User: The target is a phosphoglycerate mutase from Pseudonocardia, possibly just one domain of it, and the binder is a 64-residue minibinder.

Target sequence: MSLVAVRHAETAWNRYRIFMGGLDVEPDPAALARIVPGPTADRVYASPLRRAALTAAALFPGADVIIDDRLRERAMGEWEGRPKDDVRRERPVDFPGGHLDVTVTPPGGEELDALVARVGGFLAEVPPDEHVVVVSHNGWIRTAQYLAGEATLADFHAHPVPQLVPTPLAVGDQRIVVLSSSGASKARR

Starting binder: MILLYGKYKIFVFIQKFKGEPPRAVAIIYNAKGDRFKVLYIPLAELAERVVDYIEENKEEMDAQ

Here is the predicted structure of the unmutated complex.
Amino acid sequence: MSLVAVRHAETAWNRYRIFMGGLDVEPDPAALARIVPGPTADRVYASPLRRAALTAAALFPGADVIIDDRLRERAMGEWEGRPKDDVRRERPVDFPGGHLDVTVTPPGGEELDALVARVGGFLAEVPPDEHVVVVSHNGWIRTAQYLAGEATLADFHAHPVPQLVPTPLAVGDQRIVVLSSSGASKARR
Amino acid sequence: MILLYGKYKIFVFIQKFKGEPPRAVAIIYNAKGDRFKVLYIPLAELAERVVDYIEENKEEMDAQ
Repeated sequence: MSLVAVRHAETAWNRYRIFMGGLDVEPDPAALARIVPGPTADRVYASPLRRAALTAAALFPGADVIIDDRLRERAMGEWEGRPKDDVRRERPVDFPGGHLDVTVTPPGGEELDALVARVGGFLAEVPPDEHVVVVSHNGWIRTAQYLAGEATLADFHAHPVPQLVPTPLAVGDQRIVVLSSSGASKARR
Repeated sequence: MILLYGKYKIFVFIQKFKGEPPRAVAIIYNAKGDRFKVLYIPLAELAERVVDYIEENKEEMDAQ
């Protein structure tokens, strides 16, 4: 079946390039109003943040949208509400090539491993036999692309993730393997 | 892929990049599912590194 991620509709903070993170910034009403309902899906999940939840409601107006906390954007801590250019100017070593080094944790923000764990936990539990849509955020989608092997941490920003454009995500291997103490020698190969 | 080791569940994401040995991201949850560890490791070392980590850290992982 299929797994597709959709980045929420534009907010004013996107236009002014301000870090949002976990702040509950509303989508631009004009951007939301321009949404054309998408094709049906078997399941629709959305981040609880209103910019994603309202986007999901507009894209799938008849669907029973499932809110899942694991779909939140990366919390950016003390950087939330600040223009990205100001933070980059203050901390240039943290933004090689103009993008945040994702291994850097903003003060009071979410560590990469925490983001990876919750994105991975969600992906591991997505129904494999369904057409699934996930309405989420830039950082979440790029982390899912990384886990799917579609980007490295070094090339984390390699793929564009435009608002409202479906991003297919690879459905991974769903096998279950039981390990024992002797199972360690198998993985050495 | 999901690994099971005793009471521990591990979500594994296998990554294959051109010109590099395959890698894995292993997300190890404690028995209750409320604590985790992420390992970024070569695929060939997956079972050894997961088992070693769990055996060395299980008391802390299962602490309340």

Where do they meet?

Advisor: The binder's first strand pairs with a target strand, I176 to L179, while its other strands lie across two target helices, around D113 to A124 and Y146 to A148. Residues numbered above 64 belong to the target, and all substitutions are in the binder. Every structure and effect here comes from comparing computed models, with nothing measured. Each mutant is judged against the template, meaning the leading design at that point.

User: Is A47E predicted to be a gain-of-affinity substitution?

Advisor: No, predicted affinity is about unchanged. Position 47 lies in the binder's helix, and glutamate rests against target L179 as alanine does, finding no partner for its charge. The template keeps alanine.

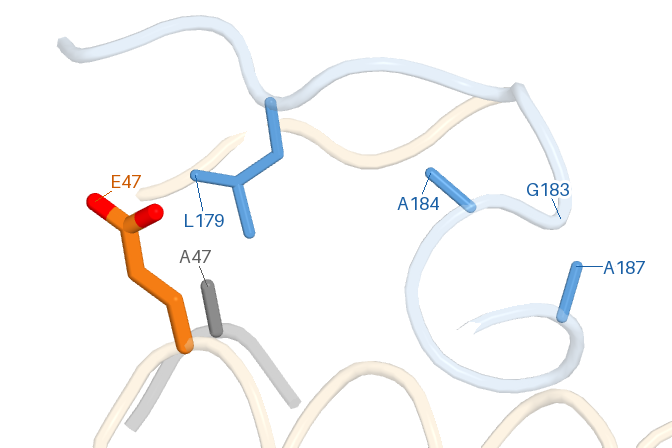
Close-up of A47E near target L179, G183, A184 and A187, with the old side chain gray, the new one orange and target residues blue. These views use one predicted model apiece and draw its polar contacts as dashes; the discussion ignores those that don't recur across predictions.

User: If you tried Y5E, what outcome for binding would you anticipate?

Advisor: A predicted decline, so Y5 stays. This first-strand tyrosine lies against target L179, S180 and S181, whereas glutamate offers only a backbone hydrogen bond to L179. The binder settles differently, gaining contacts with I176 and V178 but losing backbone bonds from its M1 and I2 to D173 and R175. The ring probably helps seat the strand.

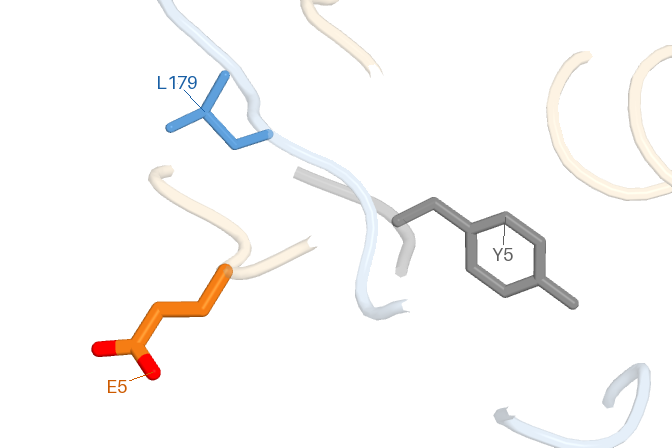
Y5E beside target L179, with the old binder overlaid on the new pose.

User: Will the target be bound less tightly after Y29A?

Advisor: No, about equally tightly in the model. Y29, on the third strand, hydrogen-bonds to the backbone of target A117, while alanine makes no lasting contact. That bond appears dispensable, but removing it gains nothing, so tyrosine remains.

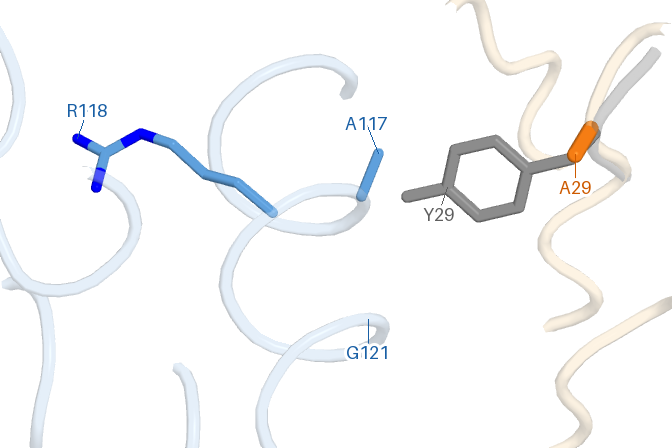
Y29A with target A117, R118 and G121.

User: Would Y40R tighten or loosen the grip on the target?

Advisor: Tighten it, the predictions say. The fourth-strand tyrosine hydrogen-bonds to target D113 and leans on Y146. Arginine forms a salt bridge with D113 and a hydrogen bond to Y146, and pairing opposite charges plausibly explains the gain. This mutant becomes the template.

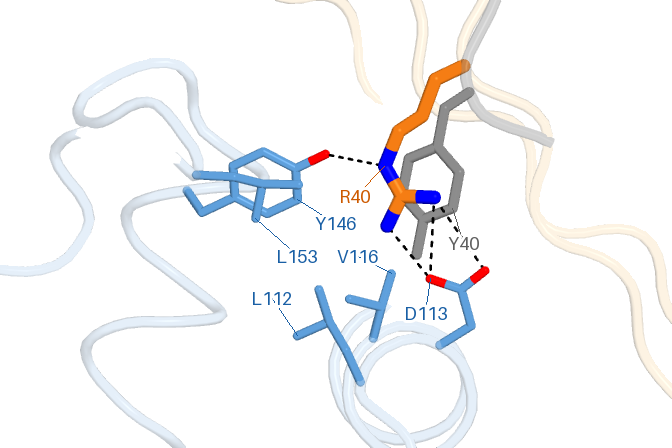
Y40R among target L112, D113, V116, Y146 and L153.

User: Does Q15N raise affinity?

Advisor: No, it reduces predicted affinity. Q15, on the second strand, hydrogen-bonds to the backbone of target Y146. Asparagine still touches G149 but bonds to the backbone of L147 instead. Being one carbon shorter, it may not reach the better partner. Glutamine is retained.

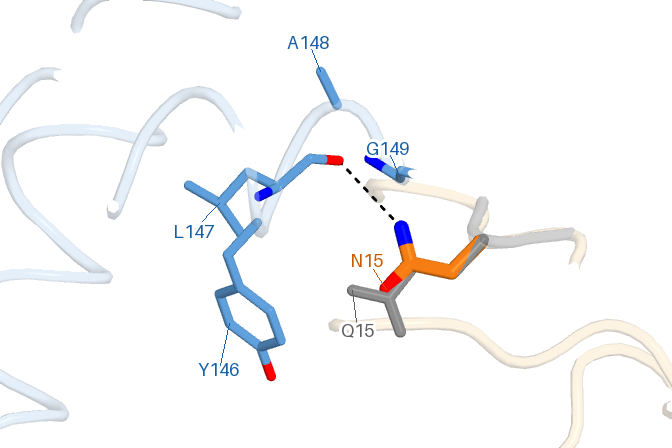
Q15N with target Y146, L147, A148 and G149.

User: What would you anticipate from R40Q?

Advisor: A large decline in predicted binding. Glutamine preserves the hydrogen bond to target Y146 but, being neutral, cannot form the salt bridge with D113. That points to the charge pair as arginine's main contribution, and R40 stays.

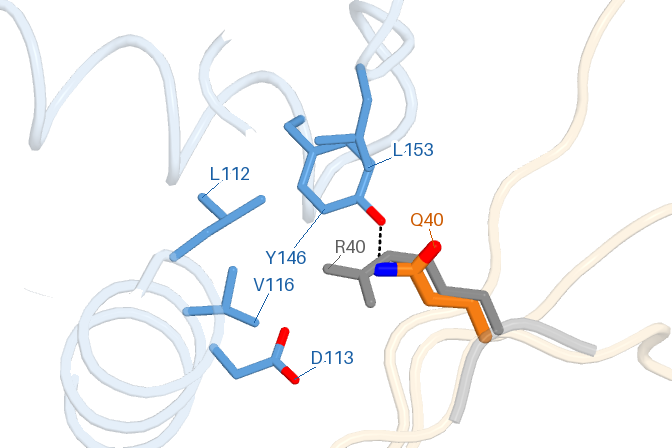
R40Q among target L112, D113, V116, Y146 and L153.

User: Will binding be weaker after Q15E?

Advisor: Yes, it is predicted to be much weaker, and the mutant is dropped. Glutamate still touches and hydrogen-bonds to target Y146, but no longer through that residue's backbone. Unlike glutamine's amide, a carboxylate cannot donate a hydrogen to a backbone carbonyl, which may be the cause. Binder F17 also loses contact with G149, and V25 with Y146.

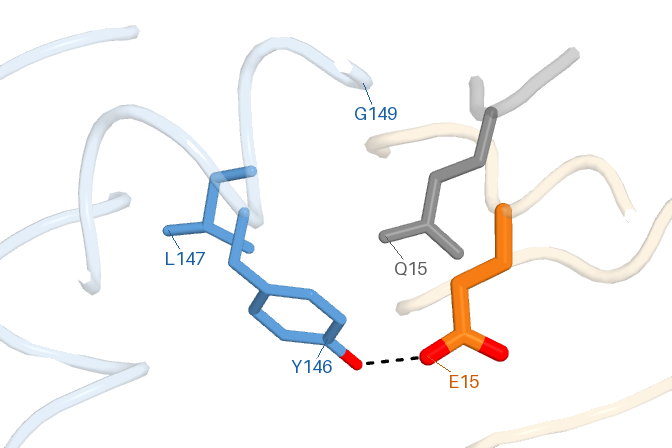
Q15E with target Y146, L147 and G149.

User: Would L4V tighten or loosen the grip?

Advisor: Probably neither, going by the model. Valine gives up leucine's contact with target I176 but keeps V178 and the backbone hydrogen bonds to V177 and L179. Strand pairing seems to matter more here than side-chain reach. The template keeps leucine.

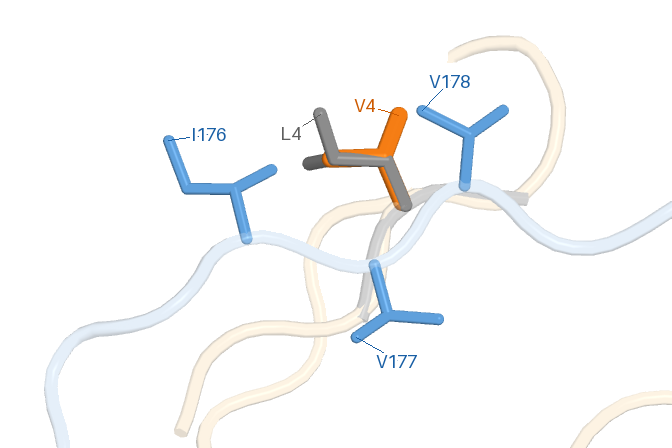
L4V against target I176, V177 and V178.

User: Is R35F a gain-of-affinity substitution?

Advisor: Yes, predicted affinity improves. Arginine in this binder loop has no consistent partner, whereas phenylalanine lies against target D113, A114 and A117, taking over the first two from binder F36. Small alanines leave a shallow surface that a flat ring can cover, a likely source of the gain. The template is now Y40R/R35F.

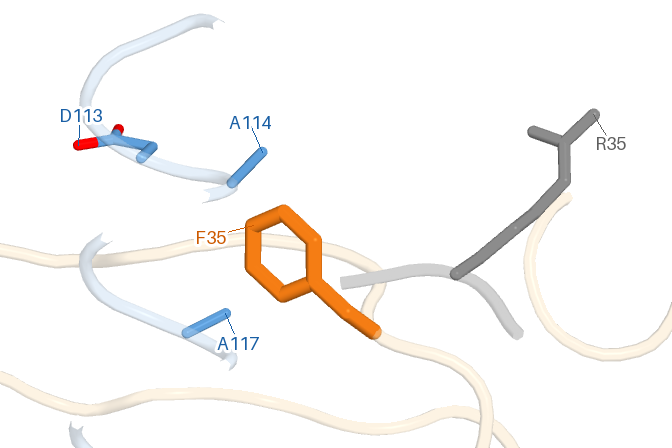
R35F with target D113, A114 and A117.

User: What outcome would you expect from V38I?

Advisor: Essentially no change in predicted binding. The fourth-strand valine touches target D113, and isoleucine's extra carbon also reaches V116. That brings no evident benefit, so valine stays.

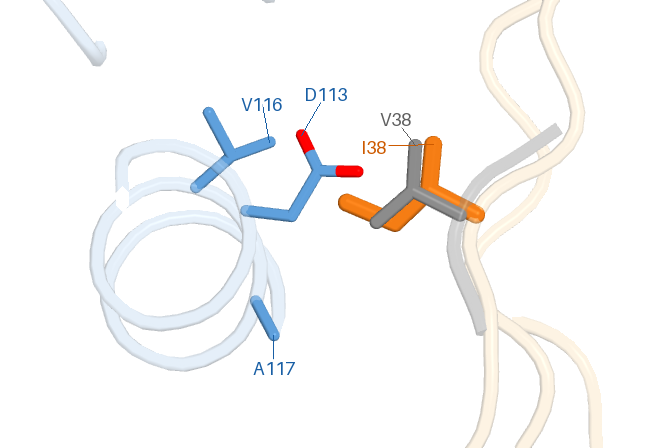
V38I with target D113, V116 and A117.

User: Will the target be held less tightly after F11I?

Advisor: No, more tightly, according to the prediction. On the second strand, phenylalanine touches target G121 and A124, and isoleucine only A124. Elsewhere, binder M1 gains contact with D173 and I27 loses G120. These contacts do not readily explain the gain, though a smaller, strand-favoring residue may let the sheet sit better. F11I joins the template.

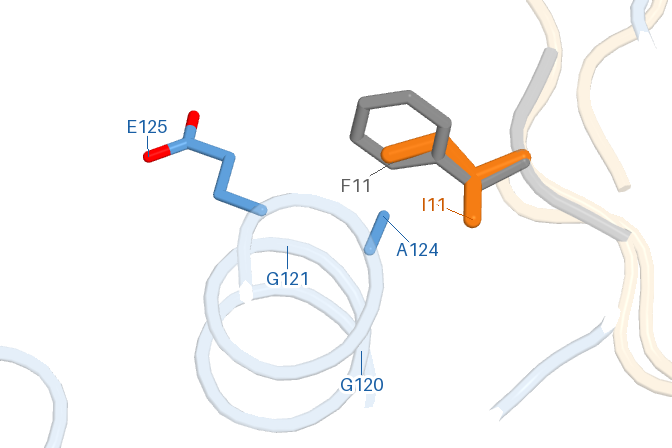
F11I with target G120, G121, A124 and E125.

User: Would R40T tighten or loosen the hold?

Advisor: It is predicted to loosen it. In this template, arginine touches target L153 as well as bonding to D113 and Y146. Short, neutral threonine only grazes Y146, so the missing salt bridge is again a likely cause. Arginine is kept.

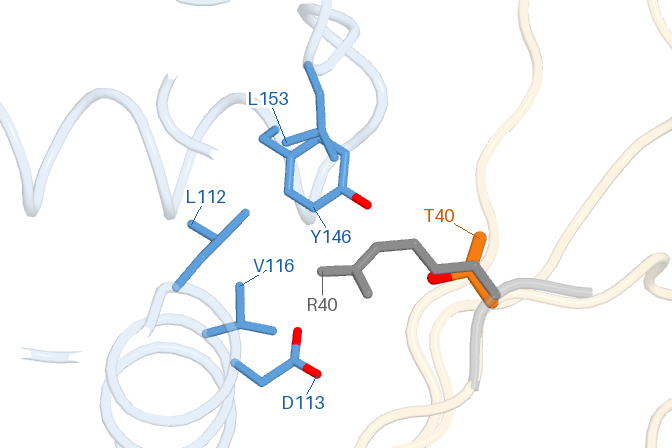
R40T among target L112, D113, V116, Y146 and L153.

User: With I11 in place, does V38I increase affinity?

Advisor: No, computed affinity is again about the same. Isoleucine adds target V116 to the existing D113 contact, but binder I27 loses V116, so the two may simply trade places on it. Valine remains.

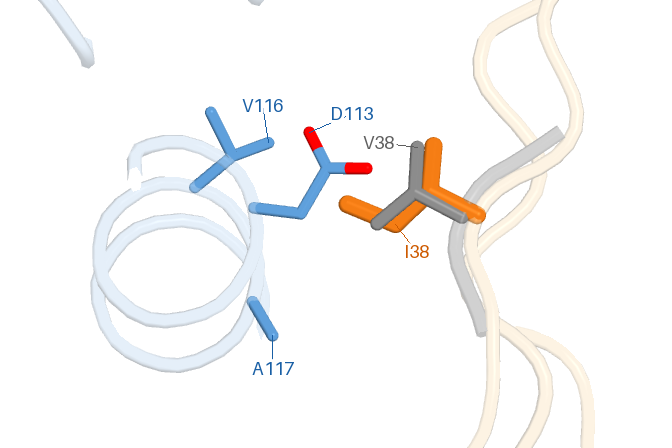
V38I in the I11 template, with target D113, V116 and A117.

User: If you tried Y5F, what would you anticipate?

Advisor: Little or no change in modelled binding. Phenylalanine covers target L179, S180 and S181 just as tyrosine does. Together with Y5E, this suggests that the ring matters and its hydroxyl is optional. The template keeps tyrosine.

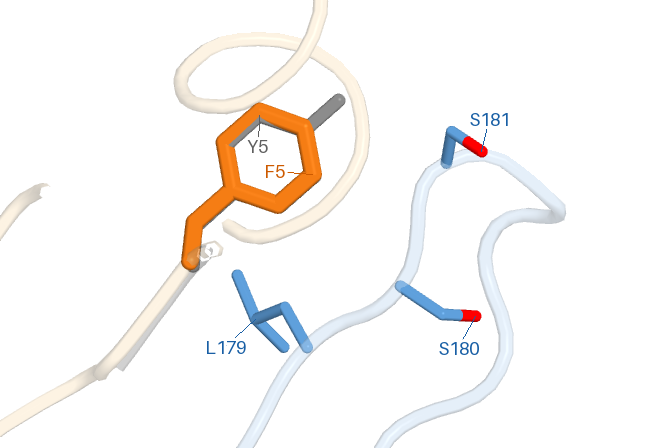
Y5F with target L179, S180 and S181.

User: Will I2L leave the target less tightly bound?

Advisor: No, it should be bound about equally, by the model. Both residues make first-strand backbone hydrogen bonds to target R175 and V177. Leucine also touches I176, to no clear advantage, and is not adopted.

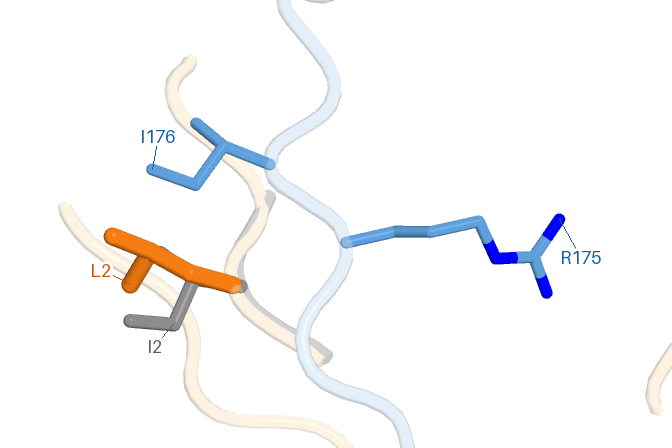
I2L with target R175 and I176.

User: Would A47F strengthen or weaken the grip?

Advisor: Neither, as far as the prediction shows. Alanine now only brushes target L179, and phenylalanine makes fuller contact. Binder L3 and Y5 already cover that leucine, so more bulk may be redundant. Alanine stays.

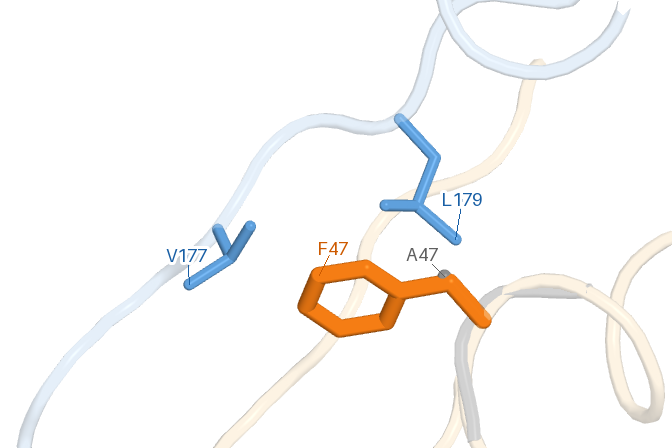
A47F with target V177 and L179.

User: Is I2K a gain-of-affinity substitution?

Advisor: No, predicted affinity hardly moves. Lysine keeps the backbone bonds to target R175 and V177, and binder I27 regains contact with G120. Since isoleucine, leucine and lysine fare alike, this position seems to work through its backbone. The template is unchanged.

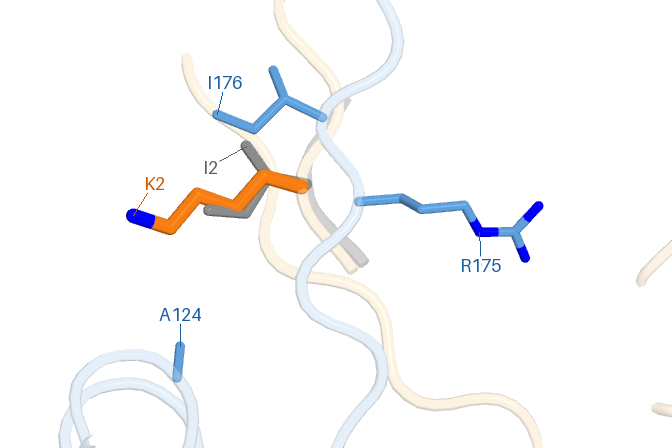
I2K with target A124, R175 and I176.

User: Which design comes out best overall?

Advisor: F11I/R35F/Y40R, which is predicted to bind far better than the starting design, with a confidently modelled interface.

Its sequence is: MILLYGKYKIIVFIQKFKGEPPRAVAIIYNAKGDFFKVLRIPLAELAERVVDYIEENKEEMDAQ

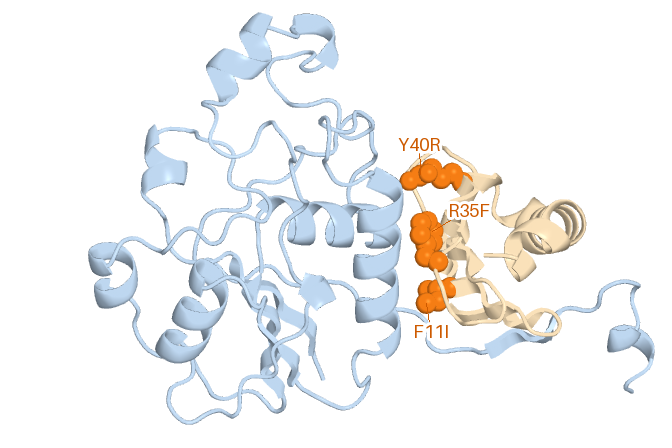
The whole final complex, with the target pale blue, the binder pale orange and side chains that differ from the start as orange spheres.

User: So what does this target want from a binder?

Advisor: The predictions favor a sheet that pairs with the target's strand and covers the neighboring helices. Binder positions 1, 2 and 4 supply backbone hydrogen bonds to target D173, R175, V177 and L179, with some freedom of side chain at 2 and 4. Position 5 does well with an aromatic ring against L179 to S181.

On the helices, the models favor arginine at 40 to pair with target D113, and glutamine at 15 to bond with the backbone of Y146. They prefer phenylalanine at 35, over A114 and A117, and isoleucine rather than phenylalanine at 11, beside A124. Binder F13, F17, V25 and I27 provide further nonpolar contact, though no mutant tests them.

The substitutions to avoid, on these predictions, are glutamate at 5 or 15, asparagine at 15, and neutral replacements for R40. Extra bulk at 38 or 47 brings no predicted gain, and the hydrogen bond from 29 appears optional.